# Side-chain swaps in a minibinder against a Burkholderiales cyclase domain protein

Target sequence: MDKRSAVVINGKSVSIEWTRSAERALVDRSRPLVVELELYFSCLVKKFVRFHDEPAGRAAVGVGDKLMLCFRSVTSTACTMEVAERLGRQPETELDTAASKQFAPKRVRLNFRGGRWQGEFWM

Starting binder sequence: SREERERRRRLRRLRREVRRVKRLLRRGLISFEEAFREAIRLARKYRAEDIFDDEELIVLFFIRQLGIPVSREKFRELLREFRRRFRR

In silico complex, binder last:
């Protein structure tokens, strides 16, 4: 049975689910896992999920004591399909307008398998 | 690859046509609803499902390209409408 919680990001409710294997991996950590969710705008739109051992200046929200979540909406002035498809960005600029505050994920799902974190999110 | 180049060409054309729609919308010549219906038509014309990873990204692309701020509720309404119309 998956674990579930909710937090607020950009004034909006965000649902987070994670598997039992992810829960066991979180319990074993000495520091919270930081899950970075990125909505990337270039020639096309991409989603990226990254995992870190420290917030490192990211605006992250706690989900209990072993998990933190941050969300970024970013844009790139470099517009190549090859880069957008492979790396998801060129030089990034945060969306610094009210538009950046309009975005937040609706649902996030996390798993831990084969020694690796996996994540997915939906708007 | 040849498929990758073809997708890139279709995206360029799609972006160009969406910019035309944006100009009409900004000039008040069409409503937002008309602009969104045209965006759906363009997404079908250029087979946007082969360019973007999923339908929510297509809708986000249109929202971004058209420059219209939307609430989460409006975004989800637009996404439901897109799915209903686009999959026909």
């Amino acid at each position: 049975m998956d674990k579930r919680s909710a937090v607020v990001i950009n004034g909006k409710s965000v649902s987070i689910e994670w598997t039992r294997s992810a829960e066991r991996a979180l319990v074993d950590r000495s520091r919270p896992l930081v899950v970075e969710l990125e909505l990337y705008f270039s020639c096309l739109v991409k989603k990226f999920v990254r995992f870190h051992d420290e917030p490192a200046g990211r605006a992250a929200v706690g989900v209990g004591d072993k998990l933190m979540l941050c969300f970024r909406s970013v844009t790139s002035t470099a517009c190549t399909m090859e880069v957008a498809e492979r790396l998801g960005r060129q030089p990034e600029t945060e969306l610094d307008t009210a538009a950046s505050k309009q975005f937040a994920p609706k649902r996030v799902r996390l798993n831990f398998r084969g020694g690796r974190w996996q994540g997915e999110f939906w708007m | 690859s040849r498929e990758e180049r073809e997708r890139r060409r279709r995206l360029r054309r799609l972006r160009r046509e969406v910019r035309r729609v944006k100009r009409l919308l900004r000039r008040g010549l069409i409503s937002f609803e008309e602009a969104f219906r045209e965006a759906i038509r363009l997404a079908r014309k250029y087979r946007a499902e082969d360019i973007f990873d999923d339908e929510e990204l297509i809708v986000l692309f249109f929202i971004r390209q058209l420059g219209i701020p939307v609430s989460r509720e409006k975004f989800r309404e637009l996404l439901r409408e897109f799915r209903r119309r686009f999959r026909r």

The target is an adenylate/guanylate cyclase domain-containing protein from Burkholderiales, and the sequence shown may be a single domain of it. The site includes a largely nonpolar stretch from L39 to V45, followed by K46 and K47. Target residues M81 and E85 meet helix 1 of the 88-residue binder, while F103, K106 and the C-terminal M123 lie by binder helices 3 and 4.

All structures here are models, and all effects on binding are predicted from them rather than measured. Each variant is made from the baseline, the best design so far, and compared with it.

## 1. F61A

Binder F61, in helix 3, rests against target V45. With alanine in its place, predicted affinity falls sharply. The model finds no reliable placement for the binder, which suggests that the ring supplies nonpolar packing that a methyl group cannot replace. The starting design remains the baseline.

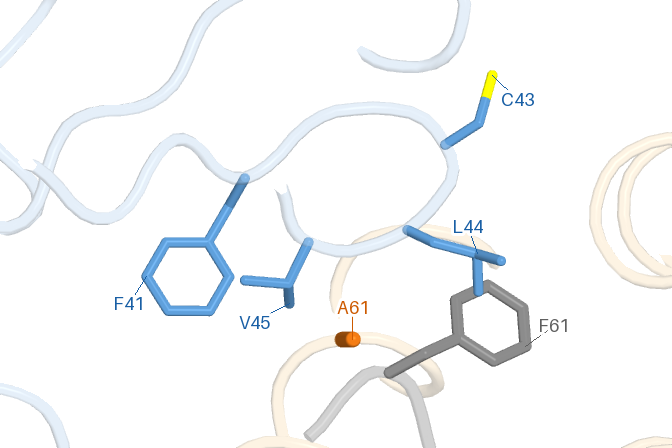
Close-up of F61A with target F41, C43, L44 and V45, showing the old side chain in gray, the new one in orange and target residues in blue. Dashes in these pictures mark polar contacts in a single prediction; the text goes by what most predictions agree on, which may be fewer bonds.

## 2. R15M

R15, in binder helix 1, only grazes target C43 and C79. Swapping it for methionine is predicted to weaken binding, so R15 stays. M15 does settle against target M81, and the contacts alone do not explain the loss. Arginine's charge or long polar reach may be worth more here than the added nonpolar contact.

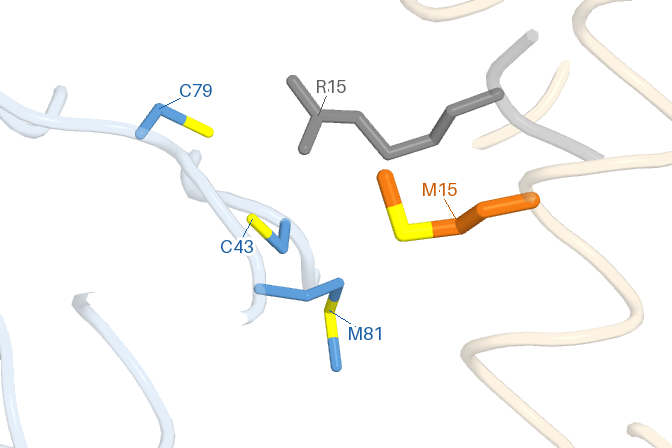
R15M with target C43, C79 and M81.

## 3. R64W

Binder R64, in helix 3, lies against target F41. Predicted affinity rises with tryptophan here, and R64W enters the baseline. W64 keeps the F41 contact and also reaches target S42, while binder E56 gains packing against target K47. A broad, rigid indole ring probably covers this aromatic patch better than a flexible, charged side chain.

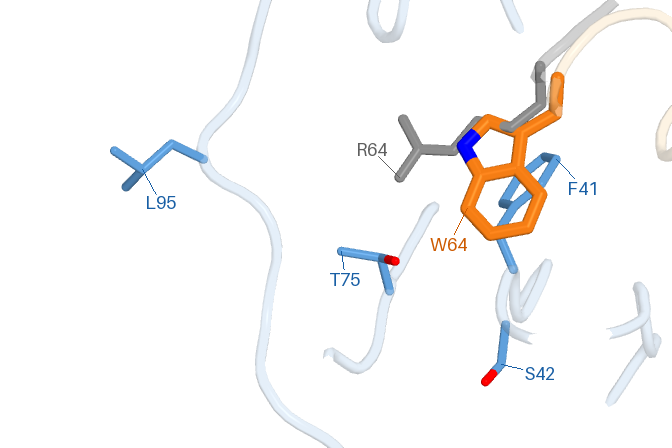
R64W with target F41, S42, T75 and L95.

## 4. R15F

In the new baseline, binder R15 sits against target C43. Phenylalanine at this position is predicted to weaken binding greatly and is not kept. F15 only brushes target M81. Elsewhere, binder Q65 gains a hydrogen bond to the backbone of target S42, but binder D53 loses its salt bridge to target K46. The ring seems a poor substitute for arginine beside C43, and the lost charge pair may add to the cost.

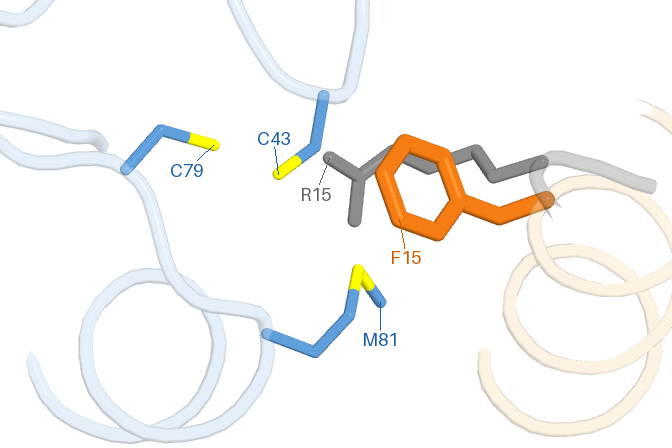
R15F with target C43, C79 and M81.

## 5. L60D

L60, in binder helix 3, nestles against target L39 and F103. Changing it to aspartate brings a steep fall in predicted affinity, and the baseline keeps leucine. No dependable bound arrangement emerges. A likely cause is the cost of pulling a carboxylate out of water and placing it between nonpolar side chains that cannot pair with its charge.

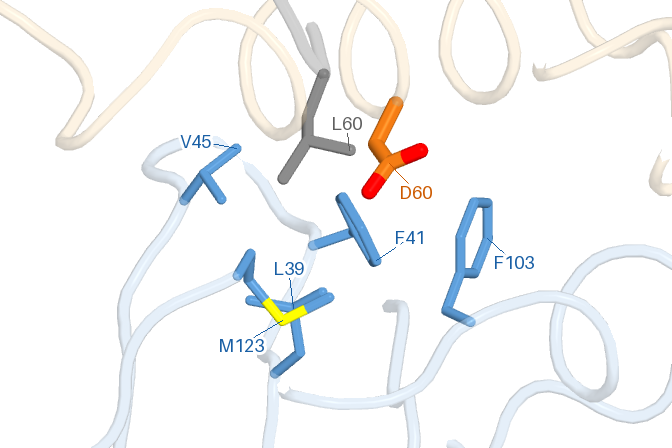
L60D with target L39, F41, V45, F103 and M123.

## 6. L60G

Glycine at binder position 60 removes the side chain that meets target L39 and F103. Predicted affinity falls far below the baseline, and the swap is dropped. The model cannot place this variant with confidence either. Since glycine adds no charge, losing leucine's packing may be damaging enough by itself, though glycine could also loosen helix 3.

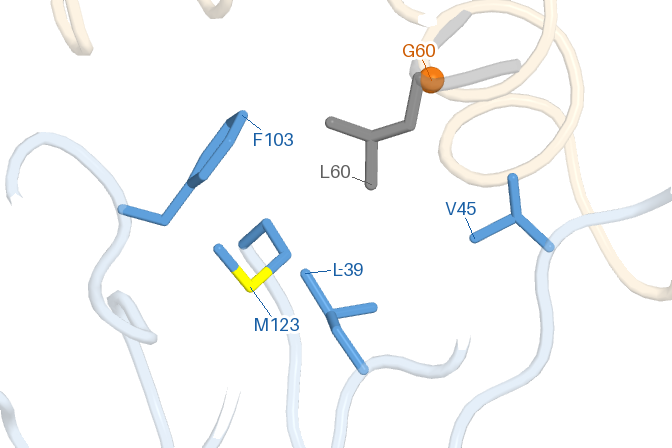
L60G, laid onto the baseline's pose, with target L39, V45, F103 and M123.

## 7. R8H

Binder R8, in helix 1, touches target M81 and E82 and forms a salt bridge with the latter. Histidine here is predicted to strengthen binding, making R8H+R64W the baseline. H8 lies against target M81 and E85, and the E82 bridge is gone. The compact ring may fit this helical surface better, and an exposed salt bridge often contributes little because water competes for both charges.

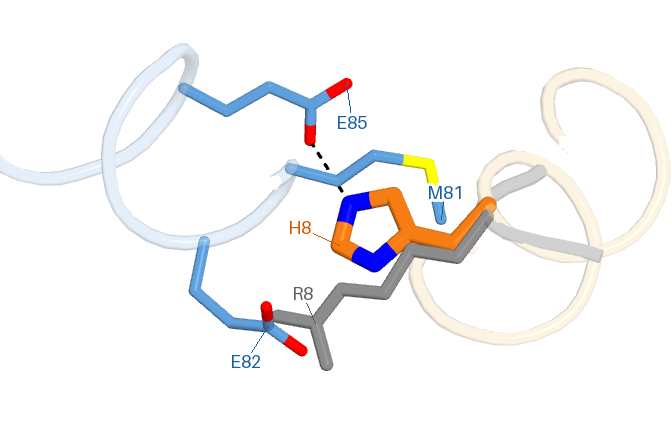
R8H with target M81, E82 and E85.

## 8. E56D

E56, in binder helix 3, touches target K47, W122 and M123, with a salt bridge to K47 and a hydrogen bond to the M123 backbone. Shortening it to aspartate leaves predicted affinity about the same, so E56 stays. D56 retains both polar links and the M123 packing but gives up packing against K47 and W122. Binder L60 gains contact with M123. The acidic group appears to matter more than the length of the chain carrying it.

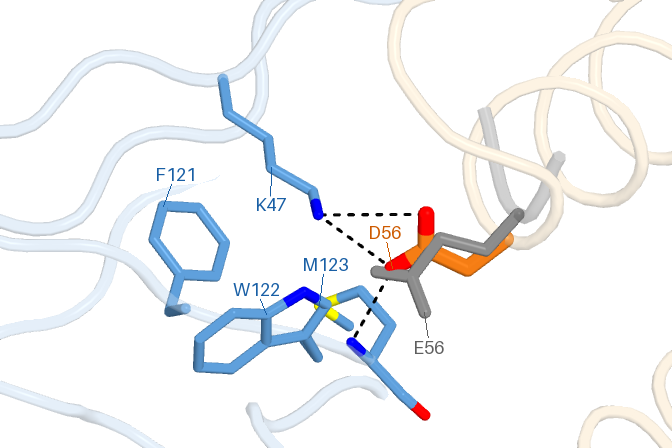
E56D with target K47, F121, W122 and M123.

## 9. L60I

Binder L60, which contacts target L39 and F103, becomes its isomer isoleucine. The swap is predicted to weaken binding severely and is not carried forward. I60 touches target F103 and M123 but misses L39, and the binder shifts on the target.

In that new position, binder H8 meets target C43, and binder I51 meets target L44 and forms a backbone hydrogen bond with V45. Binder R7 loses its salt bridge to target E85, and binder L11 leaves target L44 and M81. Size and nonpolar character are unchanged, so shape is the likely problem: isoleucine branches closer to the backbone than leucine does.

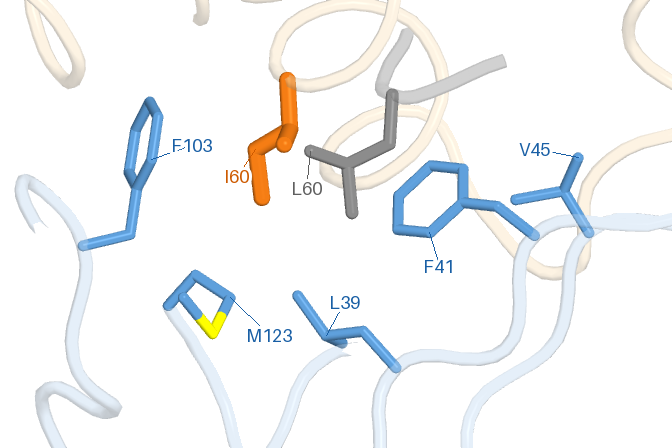
L60I with target L39, F41, V45, F103 and M123.

## 10. D54S

D54, in the binder loop before helix 3, forms a salt bridge with target K47. With serine there, predicted affinity falls sharply, and D54 is retained. The modelled complex is too uncertain to read new contacts from. Serine can form hydrogen bonds but carries no charge, so the result suggests that pairing with K47 helps anchor the loop.

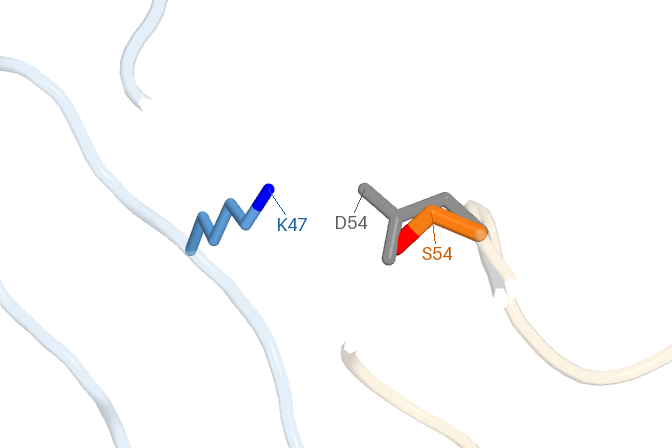
D54S, laid onto the baseline's pose, with target K47.

## 11. F61P

Binder F61 now contacts both L44 and V45 of the target. Replacing it with proline causes a large fall in predicted affinity, leaving the baseline unchanged. The model settles on no trustworthy pose. As with alanine, the missing aromatic ring is a plausible cause, and proline may also distort helix 3 because it lacks a backbone amide hydrogen.

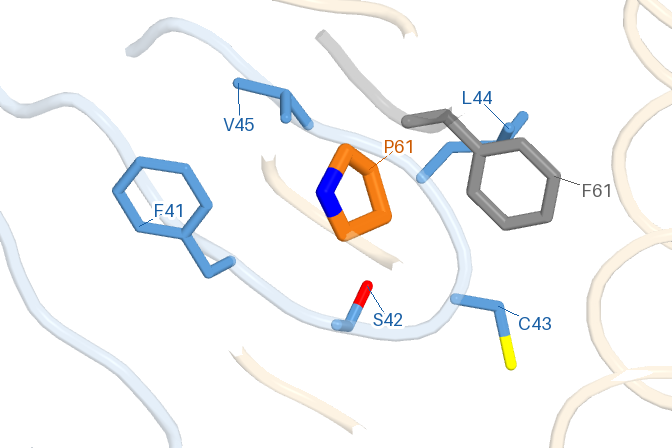
F61P with target F41, S42, C43, L44 and V45.

## 12. R76E

R76, in binder helix 4, lies against target K106 despite their shared positive charge, and hydrogen bonds to the backbone of target M123. Reversing the charge with glutamate makes little difference to predicted affinity, and the swap is not adopted. E76 forms a salt bridge with K106 but loses the packing and the hydrogen bond. The gain and the losses may roughly cancel.

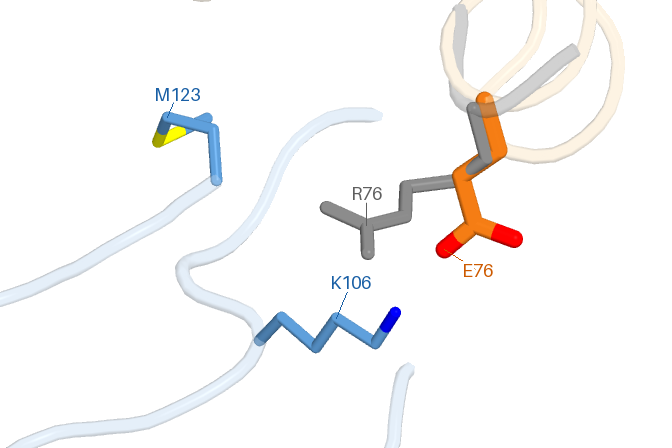
R76E with target K106 and M123.

## 13. R15F

Phenylalanine again replaces binder R15, which touches target C43, this time in a baseline that includes H8. Predicted affinity falls, and arginine stays. F15 makes no lasting contact with the target. Binder L60 gains contact with target V45, while binder F61 loses target L44. The ring apparently gives up arginine's contact without finding a partner of its own.

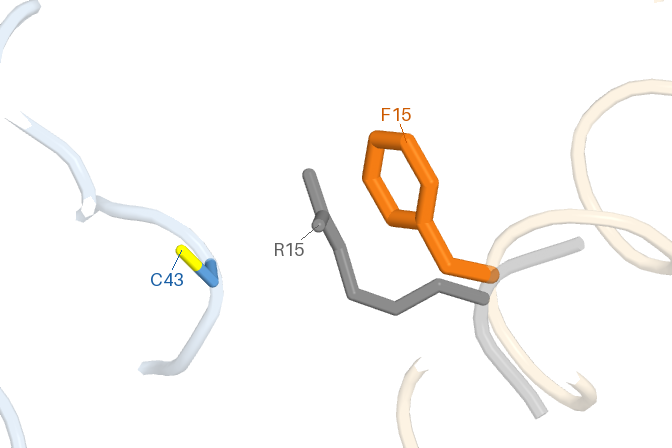
R15F with target C43.

## 14. L60V

Valine puts a shorter nonpolar side chain where binder L60 meets target L39 and F103. It is predicted to weaken binding greatly and is discarded. V60 reaches only F103, and the binder moves. Binder H8 gains target C43, and target V45 gains packing from binder F52 and a backbone hydrogen bond with binder I51. Binder R7 again parts from target E85, and binder L11 from target L44 and M81.

The resemblance to L60I suggests that side chains branched at the beta carbon cannot reach L39 while keeping helix 1 seated.

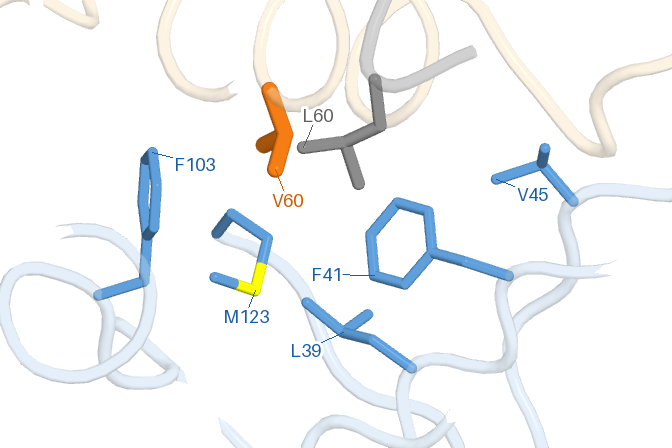
L60V with target L39, F41, V45, F103 and M123.

## 15. R15V

This variant places valine in binder helix 1, where R15 rests on target C43. Predicted affinity falls, so the baseline holds. V15 makes only glancing contact with C43, and binder F61 loses target L44. Valine may be too short, but the longer methionine and phenylalanine also lose ground, which points to arginine's polar, charged end as the missing feature.

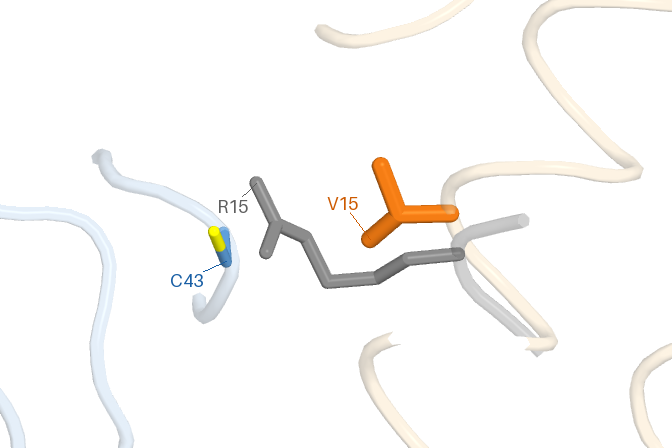
R15V with target C43.

## 16. R72Q

R72, in binder helix 4, lies against target K12 and K106 and hydrogen bonds to the backbones of target S13, A104 and P105. Glutamine here is predicted to strengthen binding, and R72Q joins the baseline. Q72 contacts target K12 and F103 and hydrogen bonds to the A104 and M123 backbones. Binder E56 loses its packing against target K47, and the charge of binder R76 is no longer close to that of target K106. A neutral amide probably suits this spot because it can bond to backbone without adding positive charge beside the lysines.

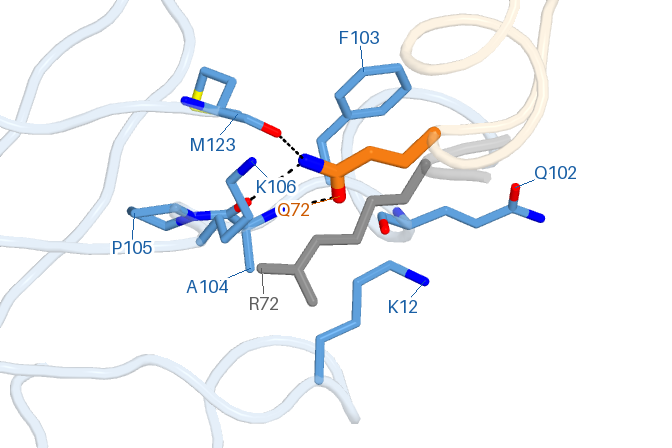
R72Q with target K12, Q102, F103, A104, P105, K106 and M123.

## 17. L57A

Binder L57, in helix 3, lies across target V45, K46 and K47. Trimming it to alanine leaves predicted affinity essentially level, and the baseline keeps L57. A57 touches only V45. Elsewhere, binder R15 gains a hydrogen bond to the backbone of target C43, and binder E56 and L60 gain packing against target K47 and V45, respectively. These adjustments may make up for the smaller side chain.

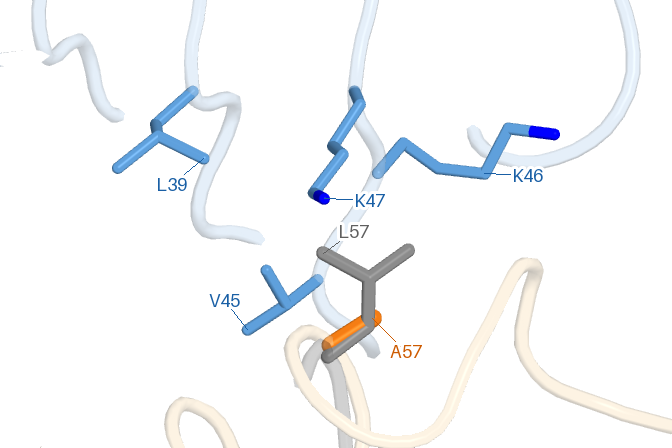
L57A with target L39, V45, K46 and K47.

## Final design

The best design is R8H+R64W+R72Q. Its predicted affinity is far above that of the starting binder, and its interface is modelled with confidence.

Final binder sequence: SREERERHRRLRRLRREVRRVKRLLRRGLISFEEAFREAIRLARKYRAEDIFDDEELIVLFFIWQLGIPVSQEKFRELLREFRRRFRR

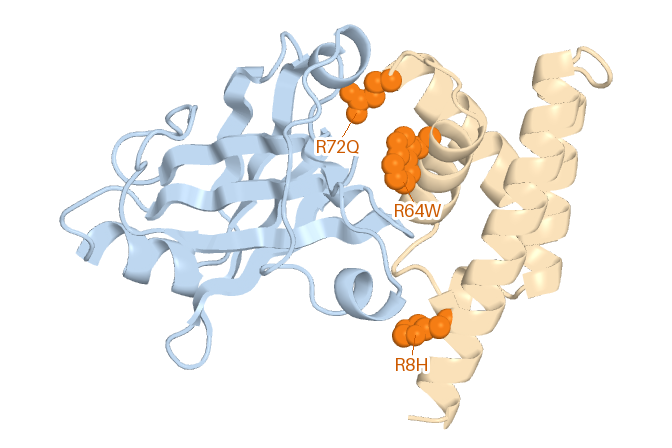
The whole final complex, with the target in pale blue, the binder in pale orange and side chains that differ from the start as orange spheres.

## What this target wants from a binder

The predictions favor a nonpolar core on binder helix 3: leucine at 60 reaching target L39, phenylalanine at 61 over target L44 and V45, and tryptophan at 64 against target F41 and S42. Beside that core, they favor acidic residues facing target K47, with aspartate at 54 and either glutamate or aspartate at 56.

On helix 1, the preferred residues are histidine at 8 against target M81 and arginine at 15 by target C43. On helix 4, neutral glutamine at 72 is preferred to arginine for bonding to the target backbone near K12 and K106. Binder position 57 tolerates alanine and position 76 tolerates glutamate, neither with a predicted gain.

The swaps to avoid are those that shrink, charge or rebranch L60, remove the ring of F61, take the charge from D54, or make position 15 nonpolar.